Designing a minibinder against a bacterial Mut7-C RNAse domain-containing protein

Target sequence: MNTKQPPTFIADCHLGKLAKYLRIMGFDTLYFSSIDDNDLIALARAESRTILTRDRALHERKESPSFYLQPISNLAQLQALQNHFHLKKYQLTSRCLICNITLKKIEKAEIEDKLPPKVKYYFSEFETCPKCHRIYWHGDHYKRMMSIIHAI

Starting binder sequence: NFIEELKKLFDEVLEKYSSPEELREGFREGFQERGFTKELENSPRGQAYYAKLARKLEEKIEKLEKQ

Every structure and every effect on binding described here comes from computational prediction, with no laboratory measurement behind it.

The first candidate is S19->T + Q32->N + E58->I, and its predicted outcome is a gain in binding. In the binder's fourth helix, E58 forms a salt bridge with the target's R45 and rests against R45 and A46. I58 keeps that packing and extends it to A42, while the binder's E62 takes over the salt bridge, despite sitting near the target's negative E63. A hydrophobic side chain plausibly suits this alanine-rich patch, though the edits share the credit. N32 preserves a hydrogen bond to the target's D28, and loop position 19 stays off the interface. The target's K131 trades a salt bridge with E39 for a hydrogen bond to the backbone of R34. This design becomes the parent sequence, the base for further edits.

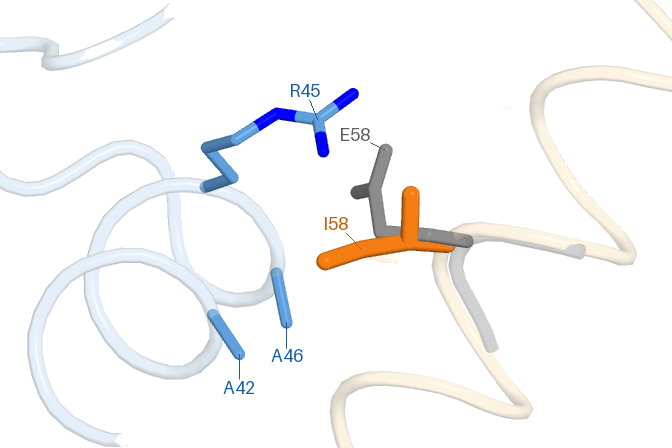
E58->I beside the target's A42, R45 and A46, with the old side chain in gray, the new one in orange and target residues in blue. Throughout, dashed lines are the polar contacts of just the one model drawn; some don't hold up in repeat predictions, and the text doesn't count them.

The T37->A + E41->Q + Q47->R candidate is set against the parent sequence, and its predicted binding is inferior. T37, in the binder's third helix, lies against the target's L30, C99 and N100 and hydrogen-bonds to N100; alanine reaches only C99. Nearby, E41 pairs with the target's R23, hydrogen-bonds to the backbone of Y31 and packs against Y31 and F32, whereas Q41 retains just the Y31 packing. R47 adds a hydrogen bond to the target's S34 backbone, apparently too little to compensate.

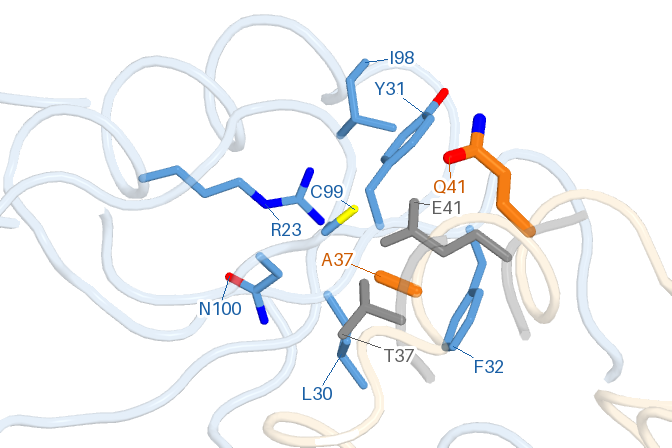
T37->A and E41->Q with the target's R23, L30, Y31, F32, C99 and N100.

With K8->E + E41->Q + K60->R, modelled binding parallels the parent sequence. Binder positions 8 and 60 make no lasting contact with the target. This time Q41 keeps glutamate's contacts with the target's Y31 and F32 and replaces the R23 salt bridge with a hydrogen bond. The negative charge seems dispensable when the other interactions survive, so the parent sequence stays.

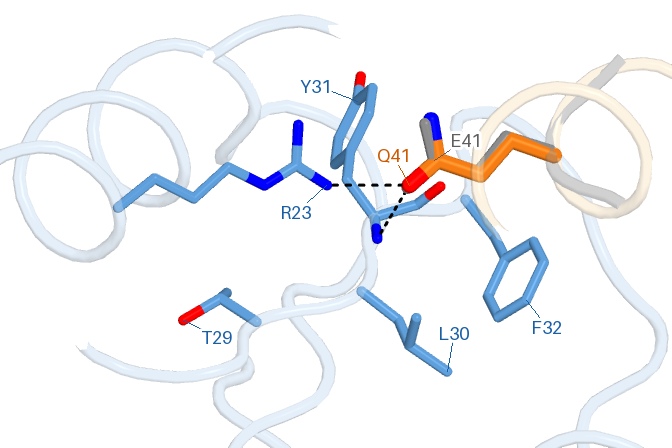
E41->Q near the target's R23, Y31 and F32.

The computed outcome of N32->Q + G35->E is a loss of binding. Q32 still hydrogen-bonds to the target's D28, and E35, in the loop after the second helix, engages the target's I101 and K131, which glycine only grazes. However, the binder's R24 and R28 lose their hydrogen bonds to the target backbone, and R28 leaves T8. The local gains may come at the cost of seating the second helix less well.

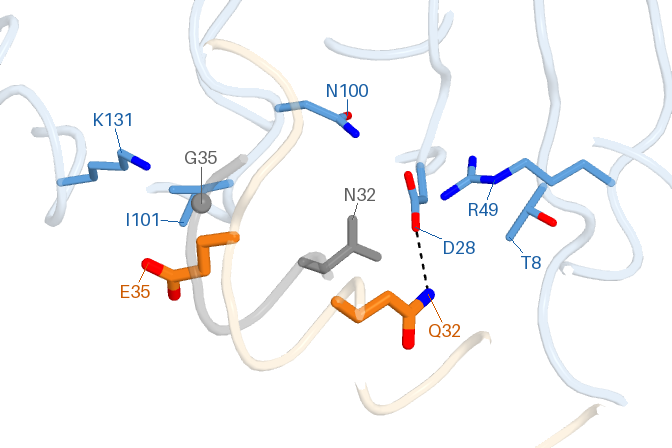
N32->Q and G35->E with the target's D28, I101 and K131.

Set against the parent sequence, R24->S + A48->E + R55->Y is indistinguishable in predicted binding and is not kept. S24 exchanges arginine's hydrogen bond to the target's R45 backbone for bonds to A46 and S48. Y55 still covers the target's A42 and bonds to N38, with hydrogen bonding replacing the salt bridge to D39. Position 48 remains marginal. Both arginines appear replaceable here by other hydrogen-bonding side chains.

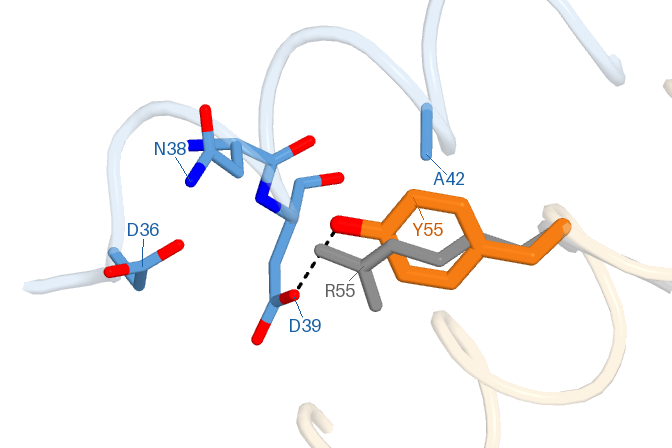
R55->Y beside the target's N38, D39 and A42.

The E41->I + A48->R candidate is predicted to underperform the parent sequence by a wide margin. Isoleucine has no polar side-chain atoms, and the contacts with the target's R23, Y31 and F32 give way to a backbone hydrogen bond with S33. The binder's T37 also loses its bond to N100. Since R48, like the alanine before it, hardly reaches the target's D39, position 41 is the likelier cause.

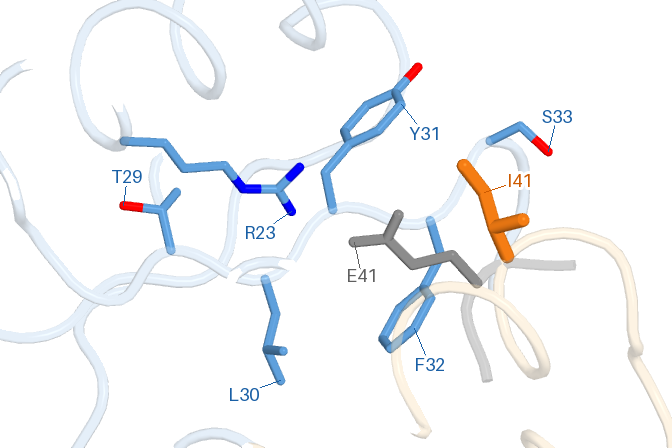
E41->I with the target's R23, Y31, F32 and S33.

The predicted outcome of T37->E + E41->Q is no real change in binding. E37 gives up the target's C99 and N100 but takes over the salt bridge to R23 and hydrogen-bonds to the Y31 backbone. Q41 bonds to Y31 and S33 while staying against F32. The third helix can apparently serve this polar site in more than one way, and the parent sequence stands.

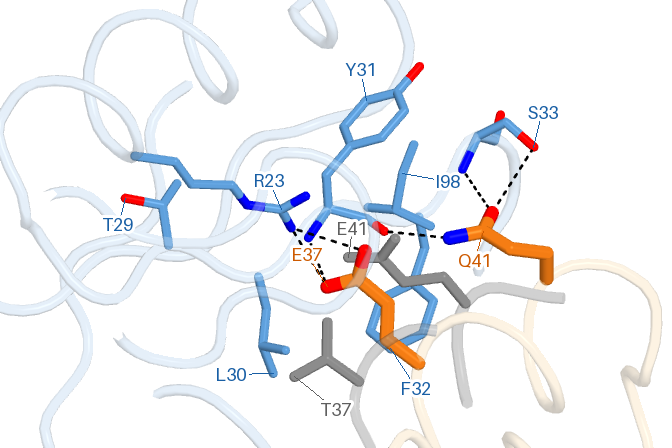
T37->E and E41->Q near the target's R23, L30, Y31, F32 and S33.

Compared with the parent sequence, R28->I + Q47->A is far inferior in modelled binding. From the second helix, R28 stretches across the target's T8, E47 and R49 and hydrogen-bonds to the E47 backbone. The shorter, nonpolar isoleucine touches only E47. Meanwhile A47, in the fourth helix, all but leaves the target's F32, and the binder's E41 loses its packing there too. Either shortening could account for the drop.

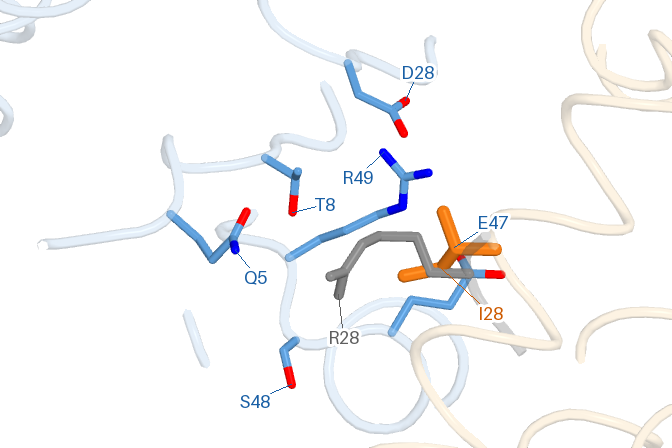
R28->I with the target's T8, E47 and R49.

For K38->Y + E41->K + Y50->F, predicted binding falls far below the parent sequence. The candidate has no reliable modelled placement, so only the old contacts can guide us. K38 lies against the target's I98, E41 pairs with R23, and Y50 hydrogen-bonds to E47. Lysine at 41 would put a positive charge beside the target's arginine, a plausible problem, but the edits cannot be separated.

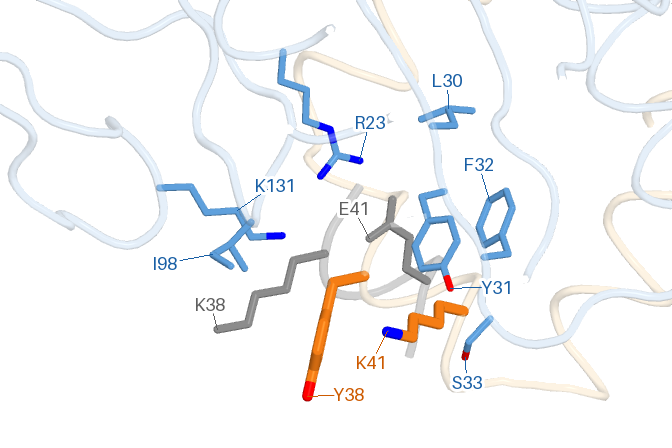
E41->K and K38->Y with the target's R23, Y31, F32 and I98.

The outcome of E4->K + N32->Q + T37->V is a predicted loss of binding. Valine has roughly threonine's shape and stays against the target's L30 and C99, but it lacks the hydroxyl that bonds to N100. Q32 bonds to N100 instead, abandoning the target's D28, and the binder's E41 slips off F32. Position 4 is away from the interface. Matching shape alone may be insufficient at 37, although the edit at 32 clouds the comparison.

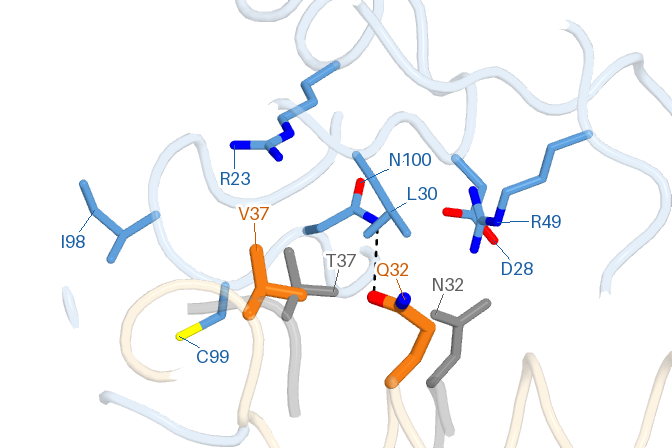
T37->V and N32->Q near the target's D28, L30, C99 and N100.

When L40->Y + E41->Q is set against the parent sequence, its computed binding is much weaker. Y40 meets the target's F32 as leucine does, but Q41 now only brushes Y31, and the binder's T37 loses its L30 packing and N100 bond. Because glutamine at 41 is tolerated in other combinations, the bulkier tyrosine may be pushing the third helix out of position.

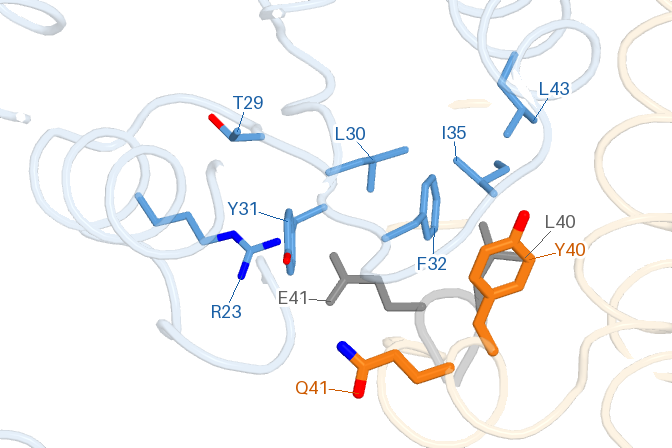
E41->Q and L40->Y with the target's R23, L30, Y31 and F32.

The E25->I + A48->L + Y50->F candidate underperforms the parent sequence in predicted binding. Binder positions 25 and 48 have little or no contact with the target before or after. F50 keeps tyrosine's packing against the target's L43 and E47 but cannot hydrogen-bond to E47. That missing hydroxyl is the most direct explanation, though it is not tested alone.

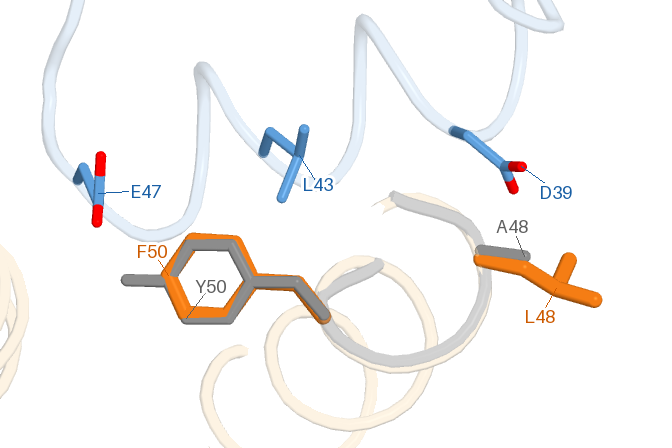
Y50->F and A48->L beside the target's D39, L43 and E47.

The modelled outcome of R24->I + T37->A + E41->N is a large loss of binding. I24 leans on the target's E47 but forfeits the hydrogen bond to the R45 backbone. A37 scarcely reaches L30, C99 or N100. N41, shorter than glutamate, bonds to the target's S33 backbone and loses R23, Y31 and F32. New contacts from the binder's F31 and Q47 seem unable to offset so many lost polar interactions.

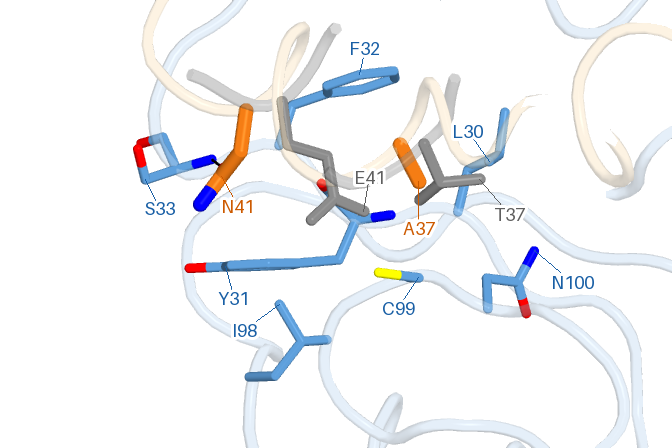
E41->N and T37->A with the target's L30, Y31, F32, S33, C99 and N100.

Against the parent sequence, A51->R + A54->R is far inferior in predicted binding, and the model finds no convincing arrangement for the complex. These fourth-helix alanines sit directly on a target helix, A51 against D39 and L43, and A54 against A42 and L43. Arginine might look attractive near an aspartate, but such closely packed helices probably leave no room for one or both long side chains.

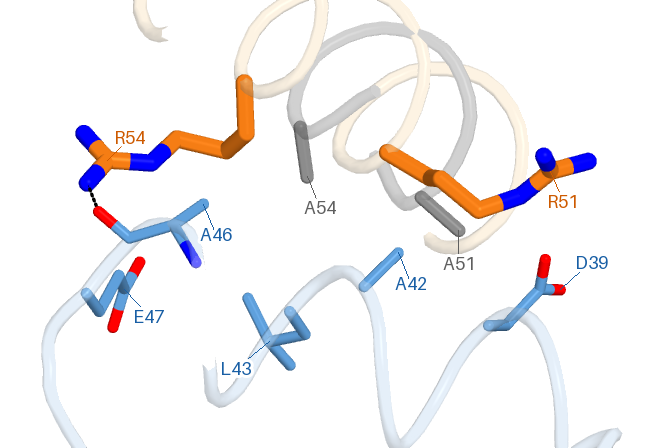
A54->R and A51->R with the target's D39, A42 and L43.

With R28->S + Q47->L + L57->I, computed binding trails the parent sequence badly. S28 loses arginine's reach across the target's T8 and R49 and makes only glancing contact with E47. L47 keeps the target's F32 and adds I35, while I57 gives up a faint contact with A46. Since position 47 stays well packed this time, suspicion falls more firmly on the removal of R28.

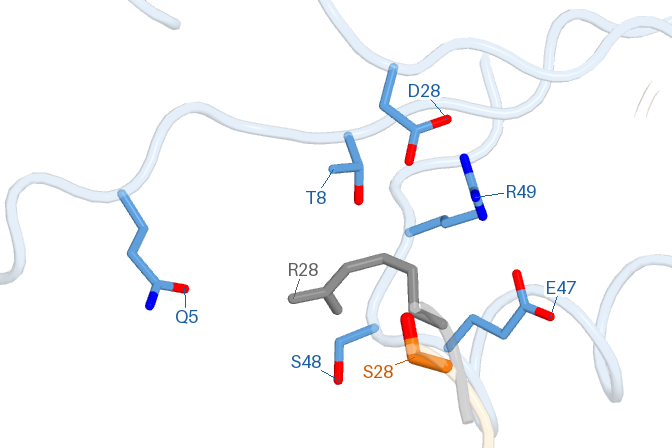
R28->S near the target's T8, E47 and R49.

The predicted outcome of G35->L + E41->H is a loss of binding. L35 gains nothing, merely skimming the target's K131. H41 keeps the contacts with the target's Y31 and F32 and adds S33, but no longer engages R23. The binder's T37 also loses its bond to N100. Unlike the T37->E candidate, this one supplies no replacement partner for R23, which may contribute.

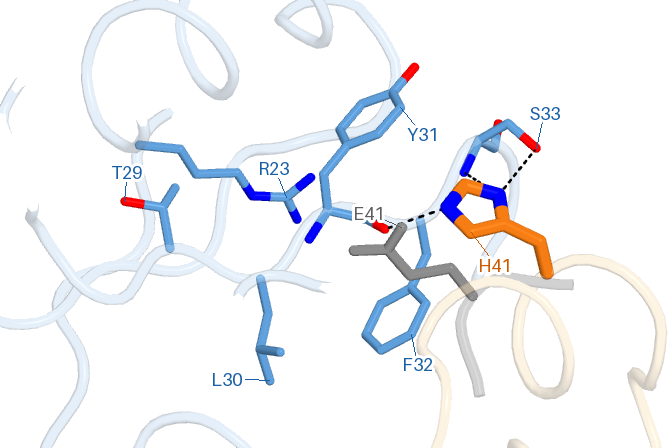
E41->H with the target's R23, Y31, F32 and S33.

The R24->Q + F27->L candidate is set against the parent sequence, and its predicted binding is superior. Both edits lie in the second helix. Q24 preserves the hydrogen bond to the target's R45 backbone and adds packing against A46 and S48. L27 covers A46 and E47, as phenylalanine does. Elsewhere the binder's F31 settles onto L30 and its L57 onto A46, while R34 loses its bond to K131. The smaller side chains may let the helices fit more snugly, though neither is tested alone. This becomes the new parent sequence.

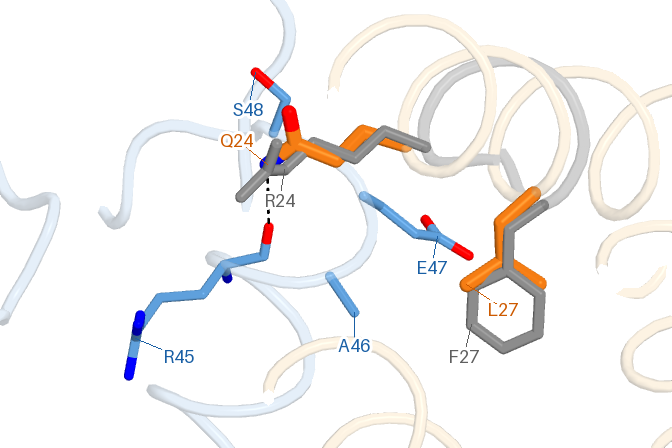
R24->Q and F27->L beside the target's R45, A46, E47 and S48.

The N32->Y + Y50->N candidate is expected to bind far more weakly than the new parent sequence, and no dependable placement emerges for it. Tyrosine puts a large ring where N32 hydrogen-bonds to the target's D28, while asparagine removes the ring that covers the target's L43 and E47. Crowding at one site and a gap at the other are both plausible, but there are no new contacts to confirm either.

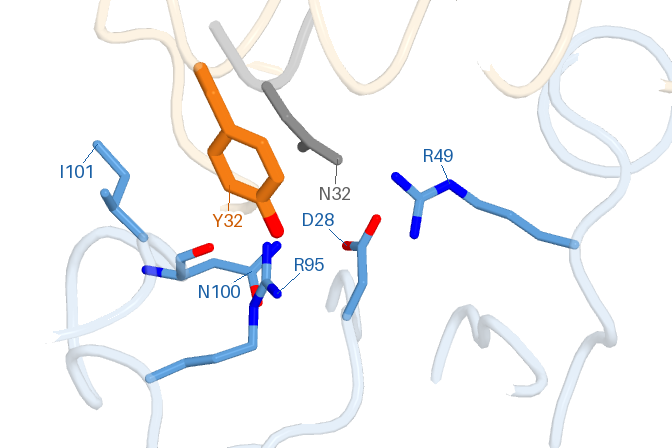
N32->Y, laid onto the parent sequence's pose, near the target's D28, R49 and N100.

The outcome of F31->K + G35->W + R55->Q is a predicted loss of binding. K31 leaves the target's L30 for a salt bridge with E47, which also brings it near the positive R49. W35 spreads over the target's I101, P130 and K131. Q55 loses arginine's bonds to N38 and D39 and most of its contact with A42, and the binder's A54 comes off L43. The added contacts seem not to repay this loosening of the fourth helix, and the parent sequence stays.

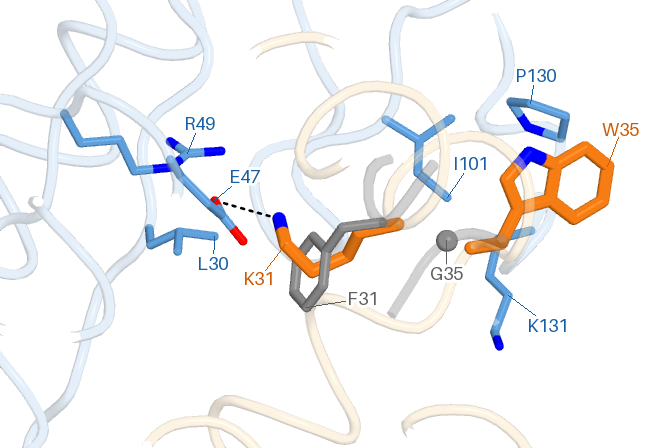
G35->W and F31->K with the target's L30, E47, R49, I101, P130 and K131.

The best design overall carries S19->T + R24->Q + F27->L + Q32->N + E58->I. It has a confidently modelled interface and is predicted to bind far better than the starting binder.

Final binder sequence: NFIEELKKLFDEVLEKYSTPEELQEGLREGFNERGFTKELENSPRGQAYYAKLARKLIEKIEKLEKQ

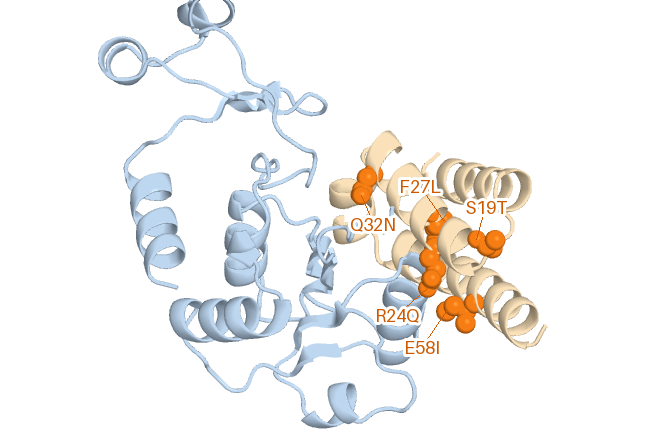
The whole final complex, with the target in pale blue, the binder in pale orange and the side chains that differ from the start as orange spheres.

The predictions favor close packing along the target helix that carries A42, L43 and A46. On the binder, that means small residues at 51 and 54, hydrophobic ones such as L27 and I58, and a tyrosine at 50 that both covers L43 and hydrogen-bonds to E47. Around this patch they favor a long arginine at 28, hydrogen-bonding side chains at 24 and 55, a compact asparagine at 32, and E62 to pair with the target's R45.

At the target's R23, Y31 and F32, the predictions favor glutamate at binder position 41, with glutamine tolerated where R23 keeps a partner and the Y31 backbone bond survives. Threonine at 37, or glutamate alongside Q41, supports this site, as does leucine at 40. Although most evidence comes from combined edits, the predictions argue against shortening R28, removing the hydroxyl of Y50, placing nonpolar residues at 37 or 41, and adding bulk at 35, 40, 51 or 54. A new contact seldom appears to be worth disturbing the existing fit.